User: The target is Immunity protein 22 of a polymorphic toxin system from Actinomycetes.

Target sequence: MTDRVEVSGGFRQEDFEADGSLRDVCVLEAGLPVWERLVRAVVESSWEHQFEVDGEPRPLEEFSVSEFFASAEDQDVSARLAVRVGEVWFDCFFSDVEEVEFSFDPAEIADGERFGSLERFMVWLAGACDRRVVMTVETTRHDDIPVLLETRKVDG

Starting minibinder sequence: MSEEEEELRFMRKEIKKGARKYFQKAERHGKGGGDLREFFLEEIMEDFFDFFRKRFKRLGIDLDDESYLEIIRSVLRRLAAR

A model of the two together, with the target as the first chain:
Amino acid sequence: MTDRVEVSGGFRQEDFEADGSLRDVCVLEAGLPVWERLVRAVVESSWEHQFEVDGEPRPLEEFSVSEFFASAEDQDVSARLAVRVGEVWFDCFFSDVEEVEFSFDPAEIADGERFGSLERFMVWLAGACDRRVVMTVETTRHDDIPVLLETRKVDG
Amino acid sequence: MSEEEEELRFMRKEIKKGARKYFQKAERHGKGGGDLREFFLEEIMEDFFDFFRKRFKRLGIDLDDESYLEIIRSVLRRLAAR
Repeated sequence: MTDRVEVSGGFRQEDFEADGSLRDVCVLEAGLPVWERLVRAVVESSWEHQFEVDGEPRPLEEFSVSEFFASAEDQDVSARLAVRVGEVWFDCFFSDVEEVEFSFDPAEIADGERFGSLERFMVWLAGACDRRVVMTVETTRHDDIPVLLETRKVDG
Repeated sequence: MSEEEEELRFMRKEIKKGARKYFQKAERHGKGGGDLREFFLEEIMEDFFDFFRKRFKRLGIDLDDESYLEIIRSVLRRLAAR
């Protein structure tokens, strides 16, 4: 690997103050190929994960993202992928084919080690998806919301 | 589809997304007892209502309280049925 990726900015406590809301870690221009890379990367990783379809645990390696997105709205089917990085959990609910979105509880980012887990997850996700990754406050629209953290390539 | 129908569809989708996220947060902290959706409906409904009212108002969607409550209850009832 010749490219390095880092998280731009640093730990700012106000970004993680508990106010009842969550924080989102996103890839905003995804699509099915990006989703497929992500799922494969999770299966191949050493991180703990949980995967469920309609609340029932399922092997992630047998999941078809393309079939899920083709039928989910019509059939009211839900899925959840959770990934644990250090002691921080990131949850994905496969809400939109055009956006990979993981959510986490900002109260879990209690110190520099937990912030390091967030940075590692963001860097890993950027590599897995080959895309810029951003962290935002929990949102319903992404066009108008400030980016709190983002990944970028580092010149070597 | 009318502008009102588009807004309702959007609101239901966002409420469902938020409910799933918050169910998982509660379960991870050991608040689950197998009927987590019923606990959610009984214990945190007021907070959930306030959260979505504020969120949708920022997006320019301004319905009366009874309309918001009906939409939220409809979504949570479907989730609790599972």

All structures and binding outcomes here are computed rather than measured.

Is replacing the binder's Glu14 with Met, Arg28 with Asn and Phe51 with Lys, all together, deleterious to binding?

Model: Yes, it is predicted to be deleterious, so the starting design stays. Originally, Glu14 rests on target Thr140, and Phe51 grazes target Ser21 and Glu138. Arg28 lies against target Trp89 and forms a salt bridge with Asp91, despite the like charge of target Arg80 nearby. The variant cannot be placed reliably, and no single replacement can be blamed.

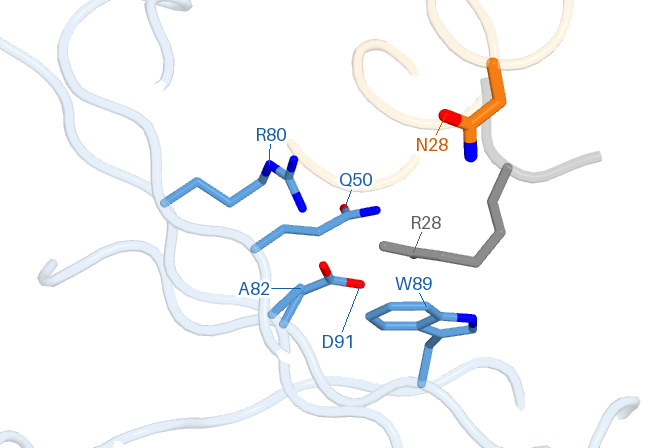
Arg28 to Asn, laid onto the earlier pose near target Arg80, Trp89 and Asp91, with the old side chain gray, the new one orange and target residues blue. Only one of the repeated predictions is pictured each time, with dashes for its possible hydrogen bonds; the discussion ignores those that don't recur across predictions.

User: How would you classify Arg78 to Phe, in the binder's third helix: enhancing, neutral or detrimental?

Model: Neutral for predicted affinity, and it is not kept. Arg78 forms a salt bridge with target Asp76, which Phe cannot do. That pairing may be dispensable, though the variant's pose is uncertain.

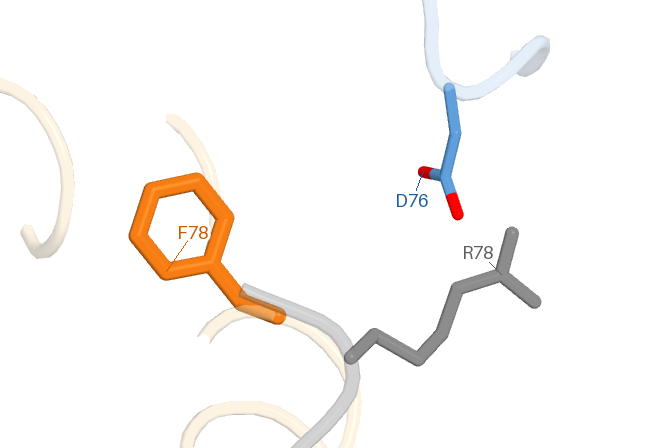
Arg78 to Phe, with target Asp76.

User: Would the Lys16 to Met variant bind better or worse than the best design so far?

Model: Worse, by prediction. Lys16, in the first helix, also pairs with target Asp76. Met has a similar length but no charge, so losing that attraction is a plausible cause, although there is no dependable pose to confirm it.

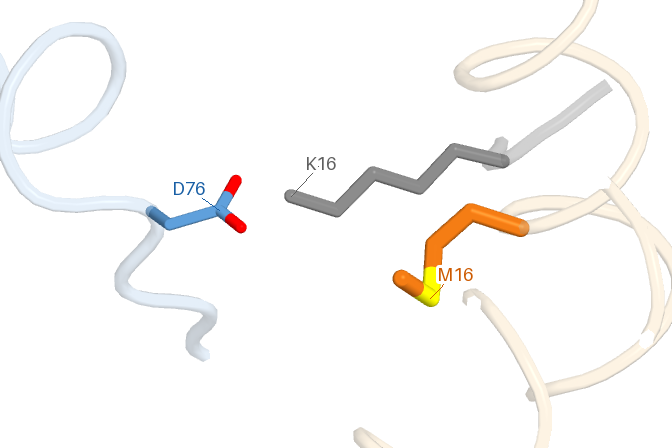
Lys16 to Met, with target Asp76.

User: Is Phe10 to Val deleterious?

Model: No, it is predicted to be neutral, and Phe stays. This first-helix ring only brushes target Thr140 and Arg141, so shrinking it may cost little. The variant's placement is again unclear.

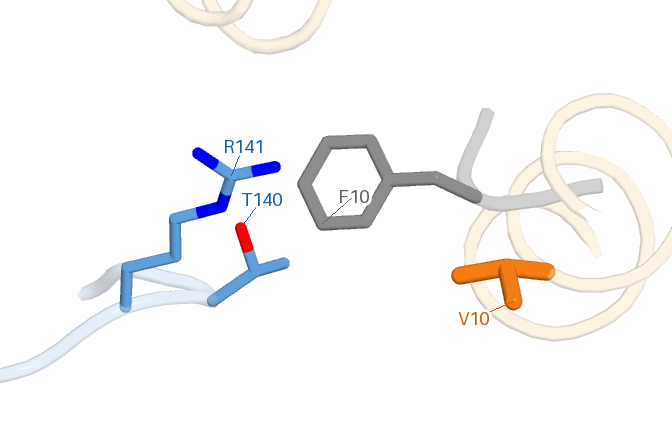
Phe10 to Val, with target Thr140 and Arg141.

User: Is Arg55 to Tyr enhancing, neutral or detrimental?

Model: Detrimental in the prediction. Arg55, in the second helix, lightly touches the target loop at Glu138, Thr139 and Thr140. A rigid aromatic ring may fit this polar loop poorly, but without a trustworthy pose that remains a guess.

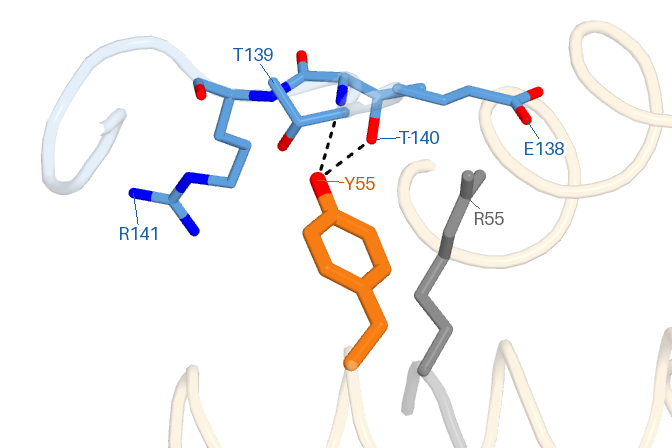
Arg55 to Tyr, beside the target loop from Glu138 to Arg141.

User: Would Lys17 to Leu bind better or worse?

Model: It is expected to bind better, and it becomes the best design so far. Lys17, in the first helix, forms a salt bridge with target Glu101, whereas Leu packs against target Phe93 and Ser95. Covering an aromatic surface with a hydrophobic side chain is probably worth more than the charge pair.

Elsewhere, binder Tyr22 gains packing on target Glu138, and binder Lys25 and His29 gain hydrogen bonds to the target's Gly20 backbone and Asp105, respectively. Binder Arg20 loses contact with target Ser78.

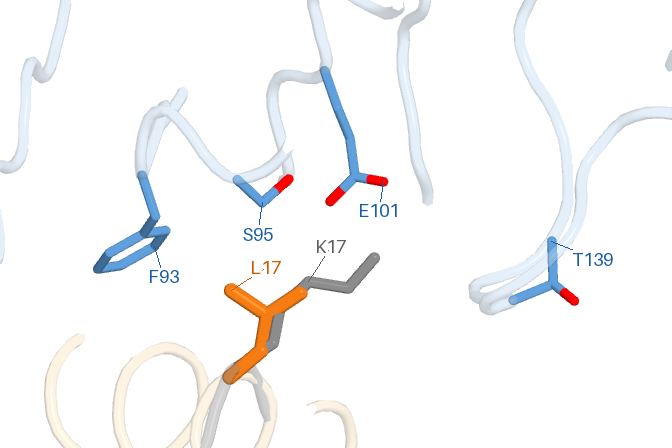
Lys17 to Leu, with target Phe93, Ser95 and Glu101.

User: With Leu17 in place, is Tyr22 to Arg deleterious?

Model: No, it is predicted to be advantageous, and it is carried forward. From the first helix, Tyr22 lies against target Ser21, Leu22 and Glu138, hydrogen bonding to Glu138 and the backbones of Gly20 and Leu22. Arg keeps the Gly20 bond and the Leu22 packing, and forms a salt bridge with Glu138. That charge match seems to outweigh the losses, which include the hydrogen bonds just gained by binder Lys25 and His29.

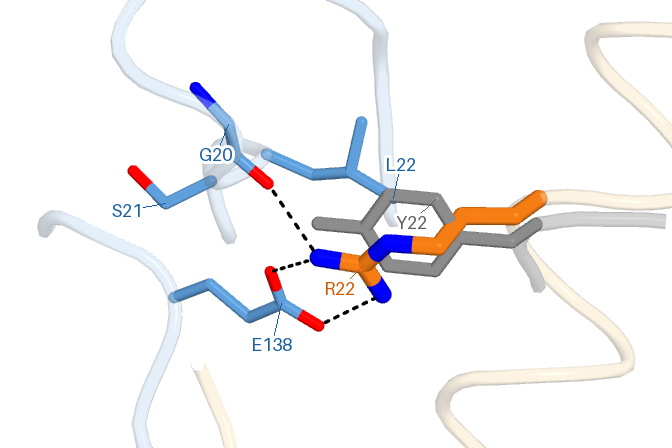
Tyr22 to Arg, with target Gly20, Ser21, Leu22 and Glu138.

User: How would you classify Phe51 to Gln on its own?

Model: Detrimental to predicted affinity, so Phe stays. Its ring now reaches from the second helix to pack against target Ser21 and Glu138, while Gln makes no lasting contact. Binder Arg55 also loses its packing on target Thr139, though Leu17 picks up target Ser95. The broad ring probably fills space that Gln leaves open.

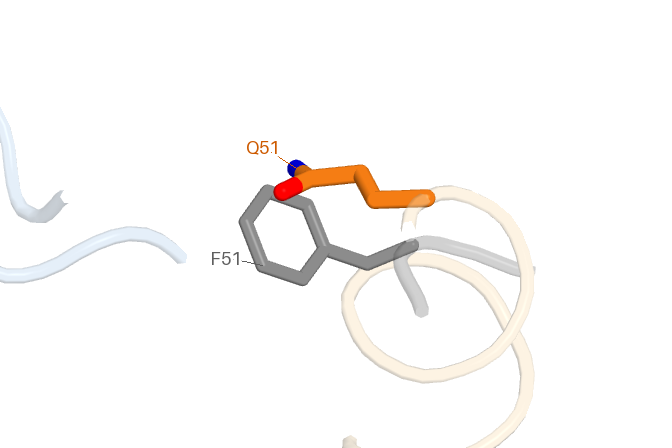
Phe51 to Gln, with the old binder laid onto the new pose and no target residue close enough to draw.

User: Would Glu6 to Lys bind better or worse than the best design so far?

Model: Worse, according to the prediction. Neither side chain, early in the first helix, touches the target consistently. Binder Arg20 loses a hydrogen bond to the target's Ala79 backbone and binder Lys21 loses a salt bridge with target Asp24, while binder Leu59 gains contact with target Arg141. Any effect appears indirect.

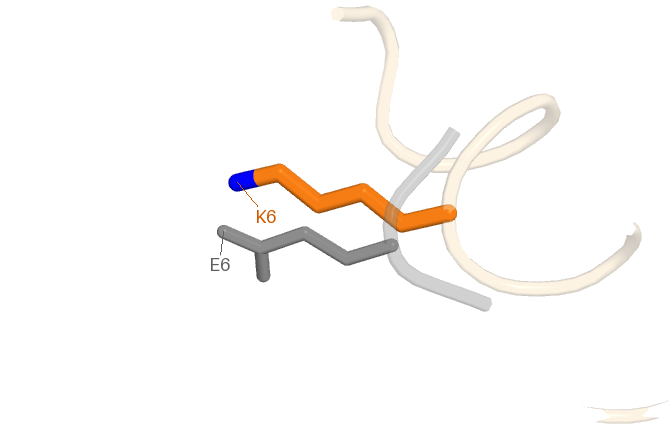
Glu6 to Lys, with no target residue close enough to draw.

User: Is Arg55 to Glu deleterious?

Model: No, it is predicted to help, and it joins Leu17 and Arg22 in the best design so far. Arg55 now rests on target Thr139 and Thr140 and hydrogen bonds to the Glu138 backbone. Glu keeps that packing and instead hydrogen bonds to both threonine side chains and the Thr140 backbone. A compact carboxylate seems to suit these donors better than either Arg or the bulky Tyr.

Binder Phe52 also gains packing on target Thr140, binder Arg58 bonds to target Thr139, and Leu17 touches target Ser95.

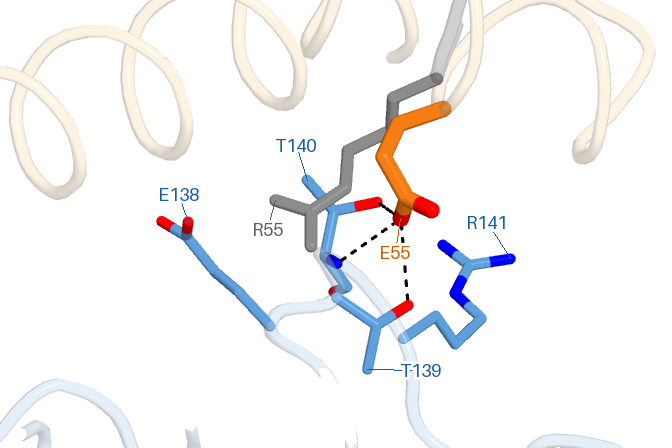
Arg55 to Glu, with target Glu138, Thr139, Thr140 and Arg141.

User: Is Glu4 to Arg enhancing, neutral or detrimental?

Model: Neutral, as modelled, and it is not kept. Neither residue, near the binder's N-terminus, engages the target steadily. Binder Arg58 loses contact with target Ile145, apparently at little cost.

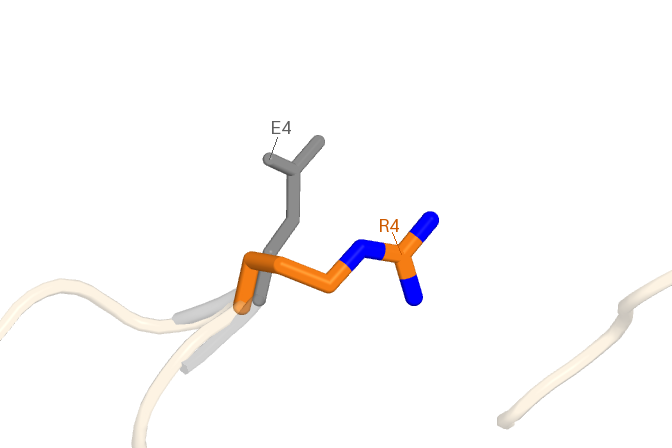
Glu4 to Arg, with no target residue near enough to show.

User: Would a design combining Gln24 to Val, His29 to Lys and Leu41 to Asn bind better or worse?

Model: Better, by prediction, and all three are carried forward. In the first helix, Gln24 packs against and hydrogen bonds to target Arg80. Val gives up the bond but touches both Arg80 and Phe93. His29 only grazes target Asp105, whereas Lys forms a salt bridge with it. Loop position 41 has no stable target contact either way.

Binder Lys25 also trades its packing on target Asp105 for Leu22 and Ser103, hydrogen bonding to the latter. The added hydrophobic cover and charge pairing are plausible contributors, but their shares cannot be separated.

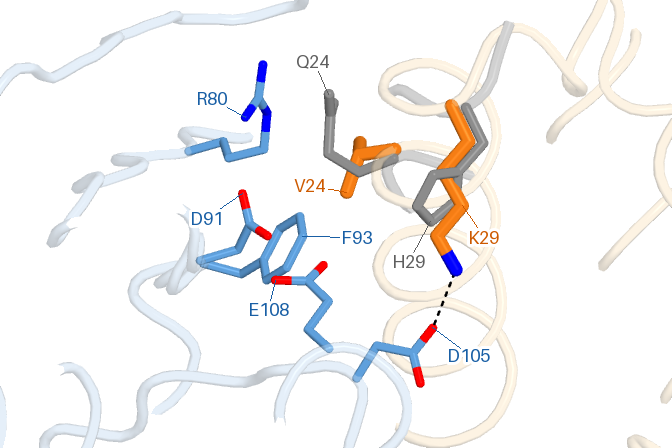
Gln24 to Val and His29 to Lys, with target Arg80, Phe93 and Asp105.

User: Are Arg20 to Ala, Phe51 to Leu and Phe52 to Leu deleterious together?

Model: Yes, strongly so in the prediction, and the binder shifts on the target. Arg20, in the first helix, lies against target Phe93 and bonds to the Ala79 backbone, while Ala hardly reaches Phe93. In the second helix, Phe51 contacts target Ser21 and Glu138, and Phe52 contacts Thr140. Neither Leu holds a contact.

Binder Glu14 also leaves target Thr140, and Lys25 loses its Leu22 packing and Ser103 bond. Shrinking three contact residues probably removes too much support, though none is tested alone here.

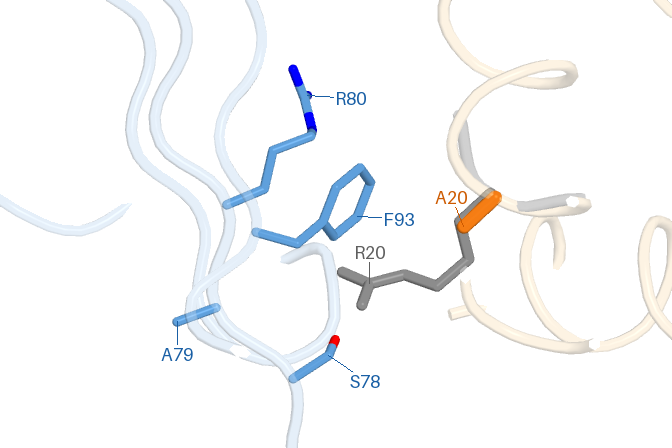
Arg20 to Ala, with target Ser78, Ala79, Arg80 and Phe93.

User: How would you classify Ile44 to Leu?

Model: Strongly detrimental to predicted affinity. Neither residue, in the second helix, makes a steady target contact. Binder Lys25 moves from target Leu22 and Ser103 to Asp105, and binder Glu7 gains a salt bridge with target Arg141. These changes do not explain so large a drop, though the different branching of Leu might disturb the binder's own packing.

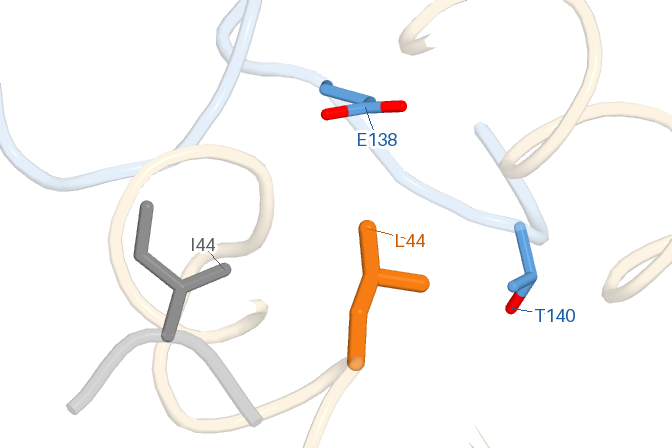
Ile44 to Leu, with the old binder laid onto the new pose, near target Glu138 and Thr140.

User: Would Glu14 to His bind better or worse than the best design so far?

Model: It is expected to bind far worse. Both first-helix side chains rest on target Thr140, but with His the pose shifts. Binder Lys25 again exchanges target Leu22 and Ser103 for Asp105, while binder Lys21 gains a salt bridge with target Asp24 and Asn41 touches target Ser21. The shape or charge of Glu may help seat the helix, but the local contact does not show how.

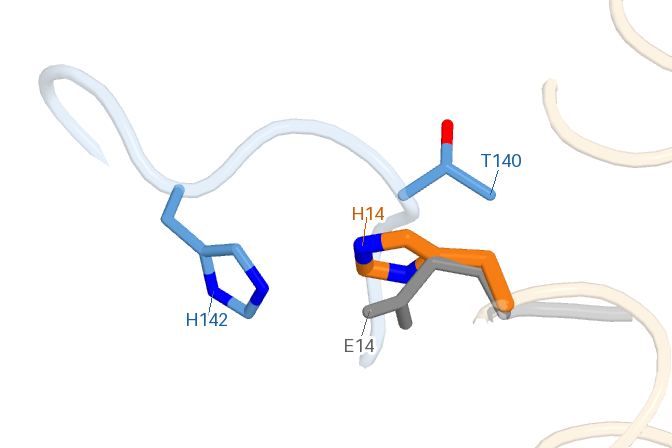
Glu14 to His, with target Thr140 and His142.

User: Is Lys25 to Ile deleterious?

Model: No, it is predicted to be neutral, and Lys stays. From the first helix, Lys25 packs against target Leu22, Ser103 and Phe104, bonds to Ser103 and pairs with Asp91. Ile touches only Leu22 and Asp105, while binder Lys21 takes up a bond to Ser103. This may compensate, and it suggests that lost Lys25 contacts alone do not explain the earlier large drops.

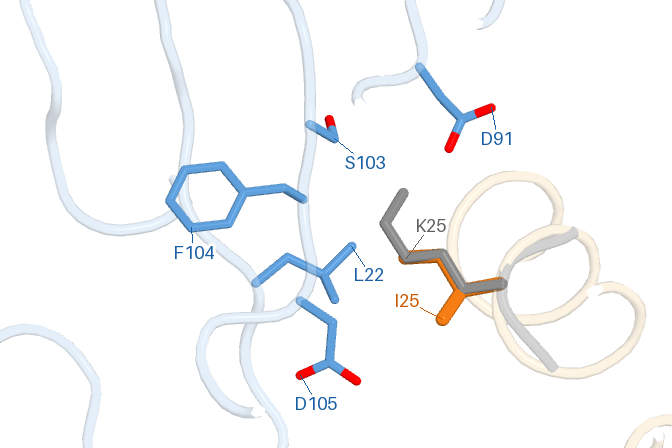
Lys25 to Ile, with target Leu22, Asp91, Ser103, Phe104 and Asp105.

User: Which design is best overall?

Model: The one carrying Leu17, Arg22, Val24, Lys29, Asn41 and Glu55. It is predicted to bind far better than the start, with a confidently modelled interface.

Final sequence: MSEEEEELRFMRKEIKLGARKRFVKAERKGKGGGDLREFFNEEIMEDFFDFFRKEFKRLGIDLDDESYLEIIRSVLRRLAAR

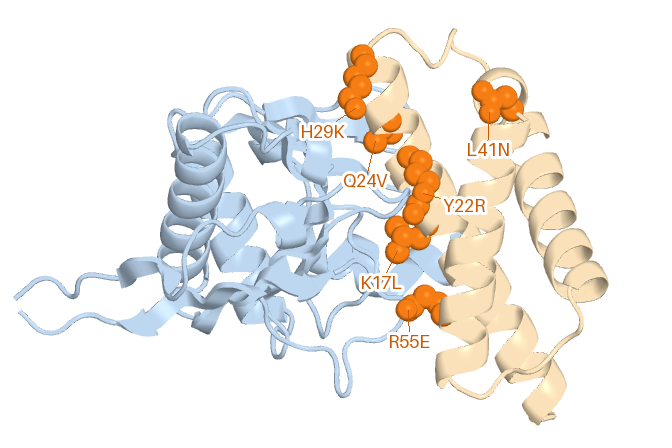
The whole final complex, with the target pale blue, the binder pale orange and side chains that differ from the start as orange spheres.

User: What does this target want from a binder?

Model: The predictions favor a first helix that covers target Phe93 with hydrophobic surface, notably from Leu17, joined by Val24, Arg20 and Lys21. Around that patch, positive binder residues meet target acids: Lys16 with Asp76, Lys21 with Glu101, Arg22 with Glu138, Arg28 with Asp91 and Lys29 with Asp105. Of these, only Lys16 and Arg22 are supported by single replacements. Position 25 accepts either Lys or Ile.

On the second helix, the predictions favor an aromatic ring at 51 against target Ser21 and Glu138, and a carboxylate at 55 for Thr139 and Thr140, with Phe52 and Arg58 alongside.

They disfavor His at 14, Met at 16, Gln at 51, Tyr at 55, and shrinking positions 20, 51 and 52 together. They also favor keeping Glu6 and especially Ile44, even though neither steadily touches the target.